User: How can a nanobody grip a largely helical surface where acidic and basic side chains crowd around aromatic rings? My target is a GTP-binding protein.

Target: MDTDRLTWKVSIVGPTGSGKSSLISRIVYDSDNPASTQKMILRKRISVPYNGGSRNVDFLFQELEEANNSEKFLMGSTAILVTADITSKDSLRYSEDILKFISRFERKPLVVLLGTKMDLRYEAVIWQDELDSLAKKYGALSFLVTAKNANEVPKILEQVSSRLLEKVASKRK

Starting nanobody: DVQLVESGGGLVQPGGSLRLSCAASESIAGFGILAWYRQGPGEQRELVAVIISNRLRIYADSVKGRFTISRDNAKNMVYLLMSNLRPEDTAVYYCNRLERDPWGQGTQVTVSS

The predicted pose of the binder on its target:
Amino acid sequence: MDTDRLTWKVSIVGPTGSGKSSLISRIVYDSDNPASTQKMILRKRISVPYNGGSRNVDFLFQELEEANNSEKFLMGSTAILVTADITSKDSLRYSEDILKFISRFERKPLVVLLGTKMDLRYEAVIWQDELDSLAKKYGALSFLVTAKNANEVPKILEQVSSRLLEKVASKRK
Amino acid sequence: DVQLVESGGGLVQPGGSLRLSCAASESIAGFGILAWYRQGPGEQRELVAVIISNRLRIYADSVKGRFTISRDNAKNMVYLLMSNLRPEDTAVYYCNRLERDPWGQGTQVTVSS
Repeated sequence: MDTDRLTWKVSIVGPTGSGKSSLISRIVYDSDNPASTQKMILRKRISVPYNGGSRNVDFLFQELEEANNSEKFLMGSTAILVTADITSKDSLRYSEDILKFISRFERKPLVVLLGTKMDLRYEAVIWQDELDSLAKKYGALSFLVTAKNANEVPKILEQVSSRLLEKVASKRK
Repeated sequence: DVQLVESGGGLVQPGGSLRLSCAASESIAGFGILAWYRQGPGEQRELVAVIISNRLRIYADSVKGRFTISRDNAKNMVYLLMSNLRPEDTAVYYCNRLERDPWGQGTQVTVSS
């Protein structure tokens, strides 16, 4: 029946108040209101186009927490979302620390740098070109997002899925 | 450049405990990673402990269950609490963000009876 389902573990990392829970809530529940999403693994099932058909994918999302299982989840992540609040200058330095740490992993995840709170762009101190430059340095994707815009998150998931399917196809060769 | 100054090293007996401190020259609240490294005689510097995003602590296998990294953003301090020390823990200990220049001078820990 469902014999070819992919499961992709996704860790979400970033400073407190950078919109991690709101993004997870938008992804999983289509709501920017963060319910009791923290300290939980949340699942999103999608169907992605693949080789003239489709592929079923389970995304498993988790914010980092102190529990021992968070280390194993982080090290086993297929993708890592790094959130940076564009209204806080420290967010680039914070994000670069995280990107550098991930770059040392034996198993390389897909890394996505997310400039959050784009709805507050008049208060921004981090701009698109700075975000893109940092992401390029570490081979990461970059996007400006807000959990308040329901249309942007599905497009990001599509791009992440496309890149992850490329990696799966590359390994089978 | 951020300067990190290590202290708290010393001579301790096997099974003993020691707390290393690391003082930063600027606020550490904006650092996503803080780490302790050590370098034994004739060895390369190795990662011992890291704290990520003020939430997740990761340790080298050789020190798991014995060492605890922590950070106090209000005091601009990073700590390494070492317990049940062994002679193989003898090294110069360094605090760093993640192998960024400059390194501090380190603090010597010697575990000997």

Reply: It has to cover the rings while accommodating both kinds of charge. Every structure and outcome here comes from prediction, and none is measured. Numbering runs sequentially along each chain, and all mutations are in the binder.

User: What happens with p.Ile52Thr and p.Arg97Ser?

Reply: This mutant ranks far below the starting design, which remains the reference. Binder Ile52 in CDR2 rests against target Phe101, while Arg97 in CDR3 forms a salt bridge with target Asp97. The smaller polar replacements may sacrifice both interactions, but the mutant cannot be placed reliably.

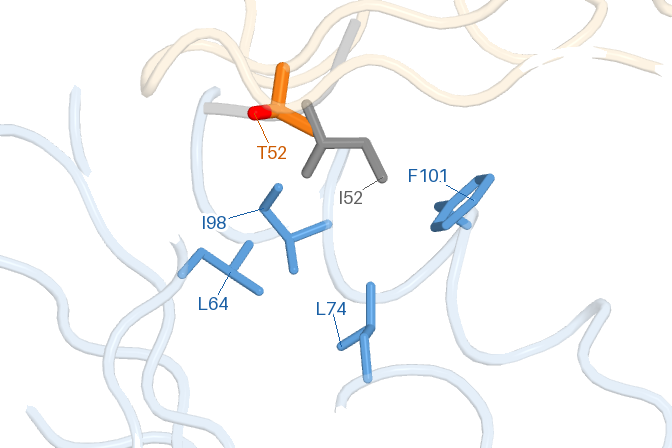
p.Ile52Thr is overlaid on the reference pose near target Phe101, with the old side chain gray, the new orange and target residues blue. Only one of the repeated predictions is pictured each time, with dashes for its possible hydrogen bonds; the text goes by what most predictions agree on, which may be fewer bonds.

User: And p.Ala29Thr with p.Arg100Leu?

Reply: The pair is predicted to diminish binding. Binder position 29 grazes target Tyr94 either way. Arg100 pairs with target Asp97, whereas leucine only brushes target Lys100, so the lost salt bridge is the likelier cause.

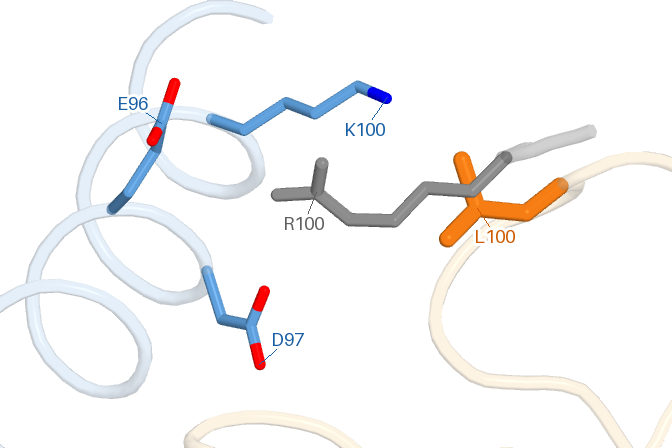
p.Arg100Leu appears beside target Asp97 and Lys100.

User: What about p.Ala29Ser and p.Ser53Ala?

Reply: This mutant ranks higher and becomes the reference, carrying both mutations forward. Like the serine before it, binder Ala53 lies against target Tyr94 and hydrogen-bonds to it, now through the backbone. Ser29 adds a glancing contact with target Asp90, while binder Val50 leaves target Phe101. These changes do not clearly explain the gain.

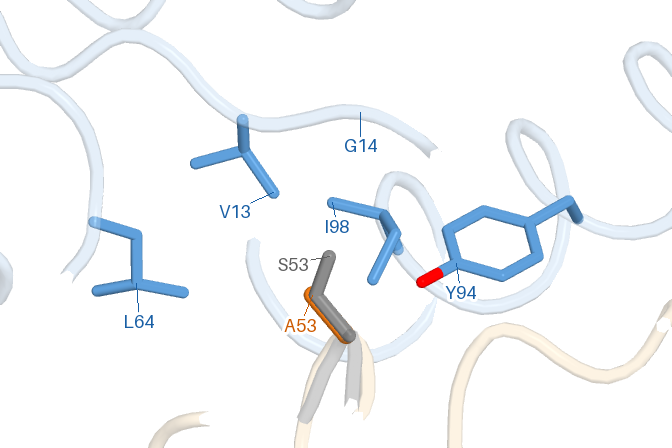
p.Ser53Ala is shown with target Tyr94 and Ile98.

User: How do p.Gly32Arg, p.Ile33Leu and p.Ile58Asn fare?

Reply: They score far below the reference, without a dependable pose. In CDR1, Gly32 makes a backbone hydrogen bond to target Asp97, and Ile33 covers target Asp97 and Phe101. Binder Ile58 meets target Glu71. Arginine may not fit where glycine approaches so closely, though any of the three could be responsible.

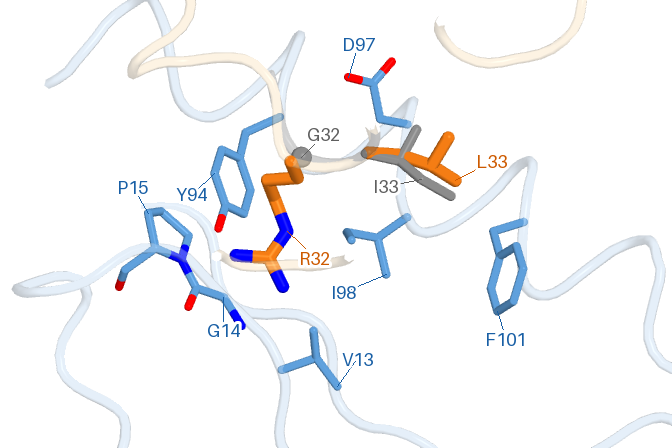
p.Gly32Arg and p.Ile33Leu are overlaid on the reference pose near target Asp97 and Phe101.

User: Suppose we combine p.Ile52Ala, p.Arg55Lys and p.Ile58His?

Reply: Predicted binding diminishes sharply, and the placement is uncertain. Binder Arg55 only skims the target, so I suspect the shortening of Ile52 against target Phe101, or the reshaping of Ile58 against target Glu71.

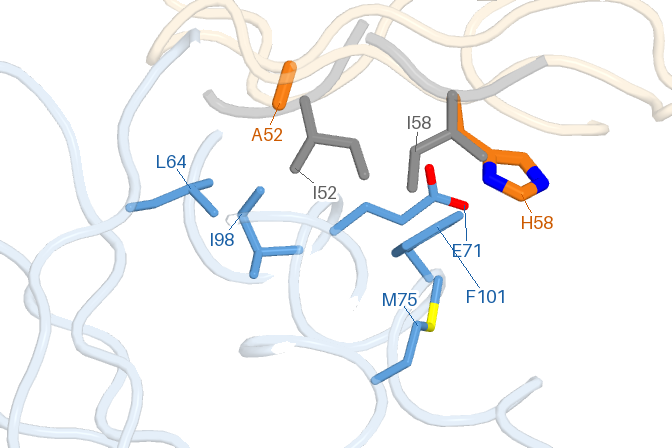
p.Ile58His and p.Ile52Ala are superimposed on the reference pose beside target Glu71 and Phe101.

User: What do p.Gly30Asp and p.Phe31Tyr do?

Reply: Together they rank much lower. Where binder Gly30 makes only light contact, aspartate gains a salt bridge to target Arg93 but presses against the negative target Asp90. Tyr31 largely loses phenylalanine's packing against target Arg93. Repulsion and looser packing plausibly outweigh the new bridge.

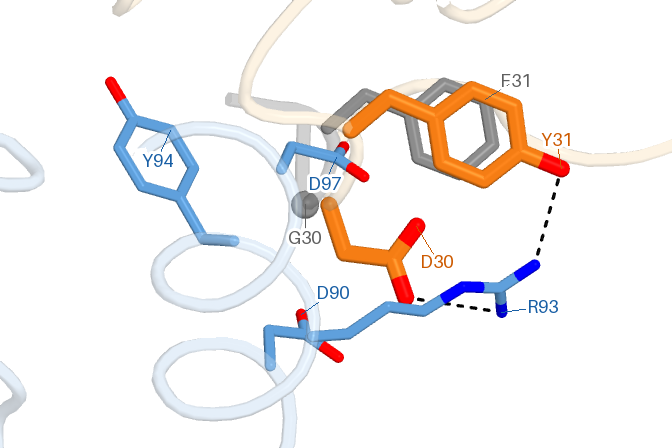
p.Gly30Asp and p.Phe31Tyr appear with target Asp90 and Arg93.

User: And p.Gly32Thr with p.Ile33Gln?

Reply: The mutant scores far below the reference and has no convincing pose. Branched threonine could disturb the backbone bond to target Asp97, and polar glutamine may cover target Phe101 less well than isoleucine.

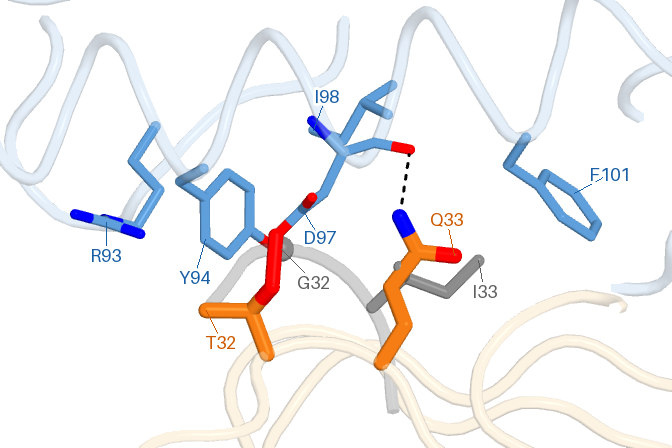
p.Ile33Gln and p.Gly32Thr are drawn with target Asp97 and Phe101.

User: How about p.Gly32Ile and p.Leu56Arg?

Reply: They are predicted to diminish binding greatly, leaving the new contacts unresolved. Binder Leu56 nestles against target Leu64, Ser70 and Glu71. Arginine may fit there poorly, or isoleucine may crowd the backbone approach to target Asp97.

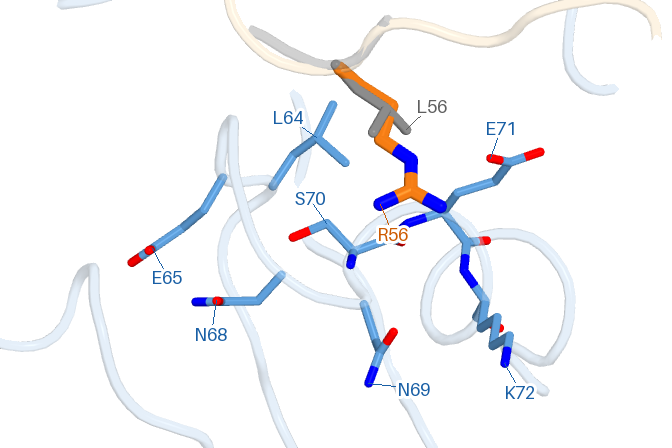
p.Leu56Arg is overlaid on the reference pose near target Leu64, Ser70 and Glu71.

User: What comes of p.Arg55Asn with p.Leu98Asp?

Reply: It ranks far lower. Binder position 55 stays peripheral, but Leu98's packing against target Lys100, Phe101 and Arg104, and its backbone hydrogen bond, give way to a salt bridge with that arginine. Binder Leu56 and Arg97 also lose packing. Gains at binder Val50 and Lys64 apparently cannot compensate.

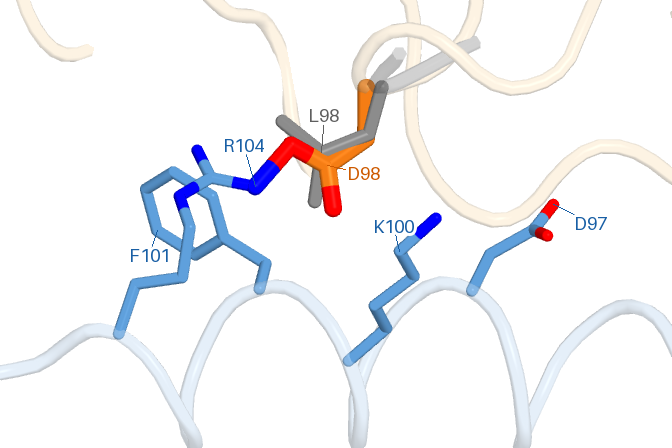
p.Leu98Asp is shown with target Lys100, Phe101 and Arg104.

User: And p.Gly30Ile, p.Gly32Phe and p.Leu56Ile?

Reply: These score far below the reference, with no trustworthy placement. Two binder glycines near target Tyr94 and Asp97 become bulky, and the leucine against target Leu64 changes its branching. Crowding in CDR1 is a reasonable guess.

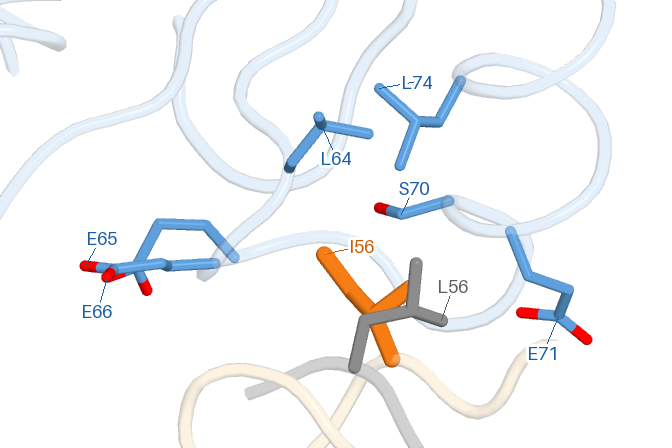
p.Leu56Ile appears with target Leu64, Ser70 and Glu71.

User: What about p.Gly30Leu, p.Gly32Asn and p.Leu98Arg?

Reply: Modelled binding diminishes steeply, and no clear pose emerges. The same glycines gain side chains, while a positive charge replaces the leucine beside target Lys100 and Arg104. Crowding and repulsion could both contribute.

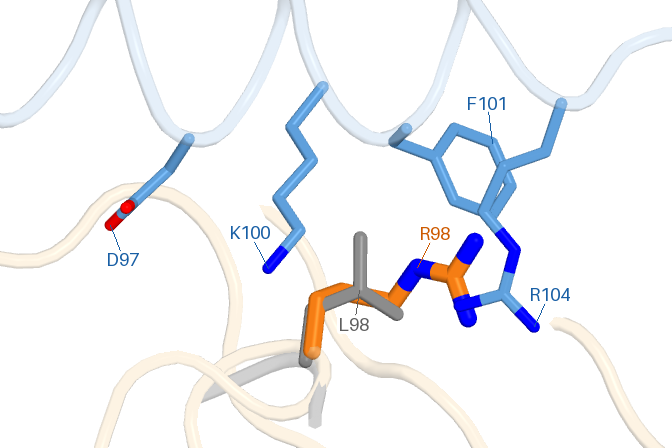
p.Leu98Arg is superimposed on the reference pose beside target Lys100 and Arg104.

User: How does p.Ile52Glu with p.Glu99Trp compare?

Reply: It ranks much lower and cannot be positioned with confidence. Binder Ile52's nonpolar contact with target Phe101 would suit a carboxylate poorly, and tryptophan cannot reproduce Glu99's salt bridge to target Arg104.

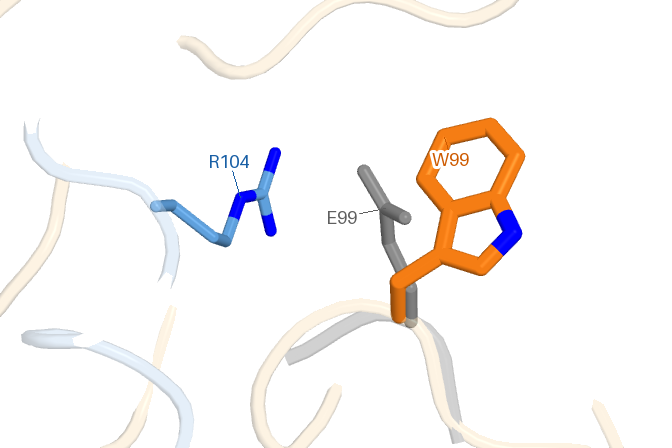
p.Glu99Trp is overlaid on the reference pose beside target Arg104.

User: And p.Phe31Tyr with p.Leu56Ser?

Reply: This pair scores far below the reference, its pose unsettled. The ring against target Arg93 gains a hydroxyl, and serine is probably too small to replace leucine against target Leu64. Their effects cannot be separated.

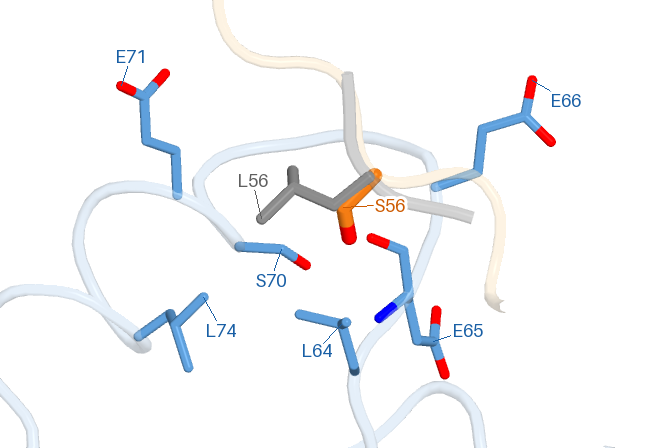
p.Leu56Ser is laid onto the reference pose near target Leu64 and Glu71.

User: What happens with p.Gly30Asp, p.Phe31Tyr and p.Arg100Glu?

Reply: They are predicted to boost binding, and all three enter the reference. Binder Arg100 pairs with target Asp97 but sits near the positive target Lys100, whereas glutamate forms a salt bridge with that lysine. The pose shifts. Tyr31 keeps the ring contact with target Arg93 and hydrogen-bonds to target Asp90, while binder Asp30 has no steady partner. Binder Leu47 and Val50 reach target Phe101, although binder Glu26 loses its salt bridge and Leu56 changes neighbours.

The two CDR1 mutations alone rank far lower, so p.Arg100Glu makes the difference in this background, probably by turning repulsion into attraction. Its effect without them is untested.

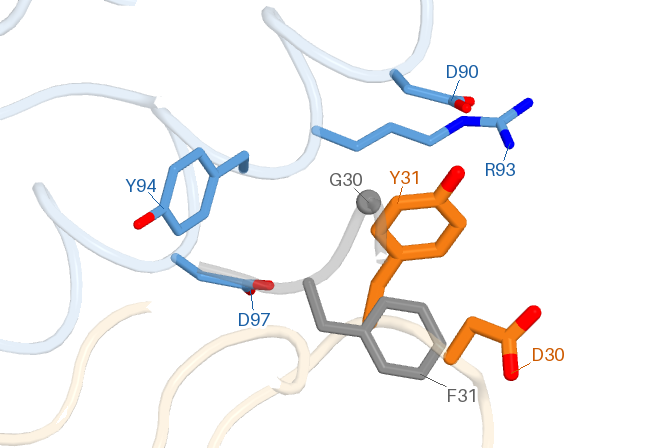
p.Phe31Tyr and p.Gly30Asp are drawn with target Asp90, Arg93 and Tyr94.

User: How about p.Tyr31Glu, p.Ile52Val and p.Tyr59Lys?

Reply: The mutant ranks far below the new reference, with no reliable pose. Glutamate could repel target Asp90, tyrosine's hydrogen-bond partner, and valine offers less cover for target Asp97 and Phe101. Binder Tyr59 leans on target Asn68 and pairs backbone to backbone with target Asn69 and Glu71, which lysine might unsettle.

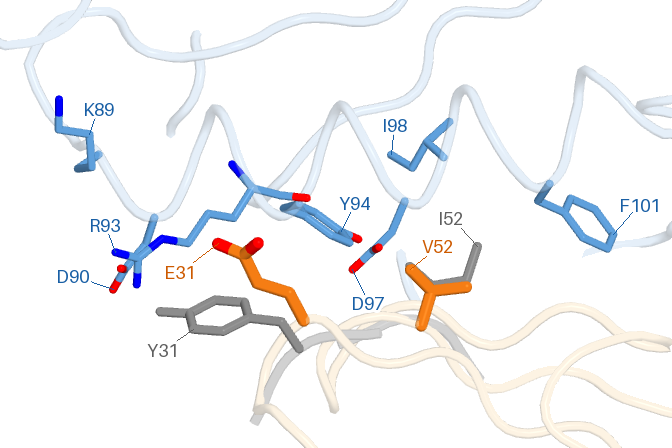
p.Ile52Val and p.Tyr31Glu are overlaid on the reference pose near target Asp90, Asp97 and Phe101.

User: And p.Tyr31Arg, p.Arg55Tyr and p.Leu98Glu?

Reply: They score about level with the reference, which stays. Binder Arg31 trades the bond to target Asp90 for a salt bridge with target Asp97, despite the like charge of target Arg93. Tyr55 preserves packing against target Glu66 and Tyr94. Glu98 exchanges leucine's packing for salt bridges to target Lys100 and Arg104, but binder Glu99 and Glu100 lose theirs. Gains and losses seem to cancel.

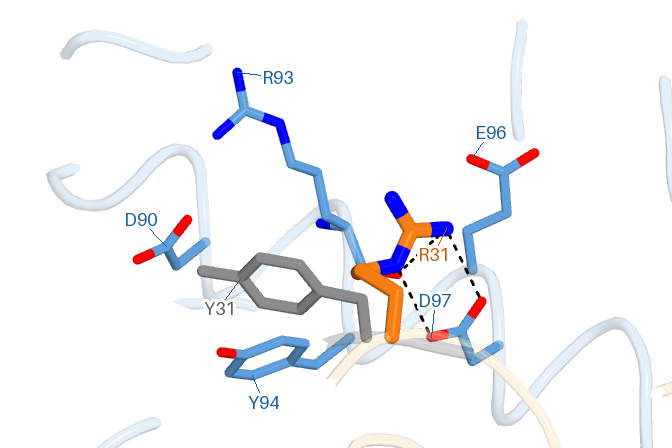
p.Tyr31Arg appears with target Arg93, Tyr94 and Asp97.

User: Which design ranks highest overall?

Reply: The one carrying p.Ala29Ser, p.Gly30Asp, p.Phe31Tyr, p.Ser53Ala and p.Arg100Glu. It scores far above the start and has a confidently predicted interface.

Final nanobody: DVQLVESGGGLVQPGGSLRLSCAASESISDYGILAWYRQGPGEQRELVAVIIANRLRIYADSVKGRFTISRDNAKNMVYLLMSNLRPEDTAVYYCNRLEEDPWGQGTQVTVSS

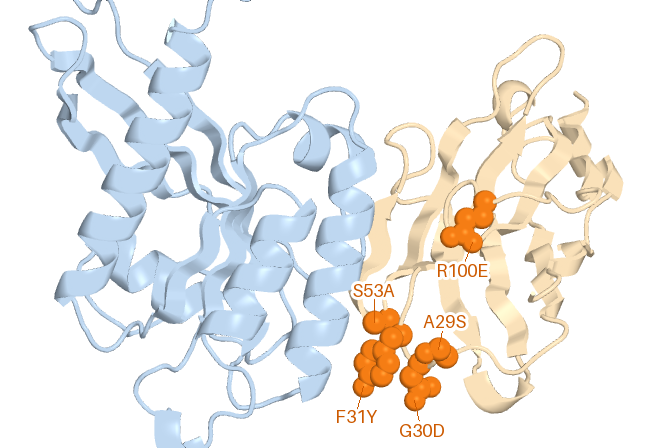
The whole complex shows the target in pale blue and the binder in pale orange, with mutated side chains as orange spheres.

User: So what does this target want from a binder?

Reply: The predictions favor nonpolar side chains around target Phe101, supplied by binder Ile33, Leu47, Val50, Ile52, Ile58 and Leu98, with Ala53 and Leu56 against target Tyr94. Polar contacts border that patch. Binder Glu99 and Glu100 meet target Arg104 and Lys100, binder Tyr31 bonds to target Asp90, and the backbones of binder Arg57 and Tyr59 pair with the target loop around Asn69.

They also favor keeping binder Gly32 and Ile52, and disfavor aspartate or arginine at binder position 98, though these lessons all come from combined mutations. Avoid judging a residue apart from its partners: binder Asp30 and Tyr31 are favored here only alongside Glu100.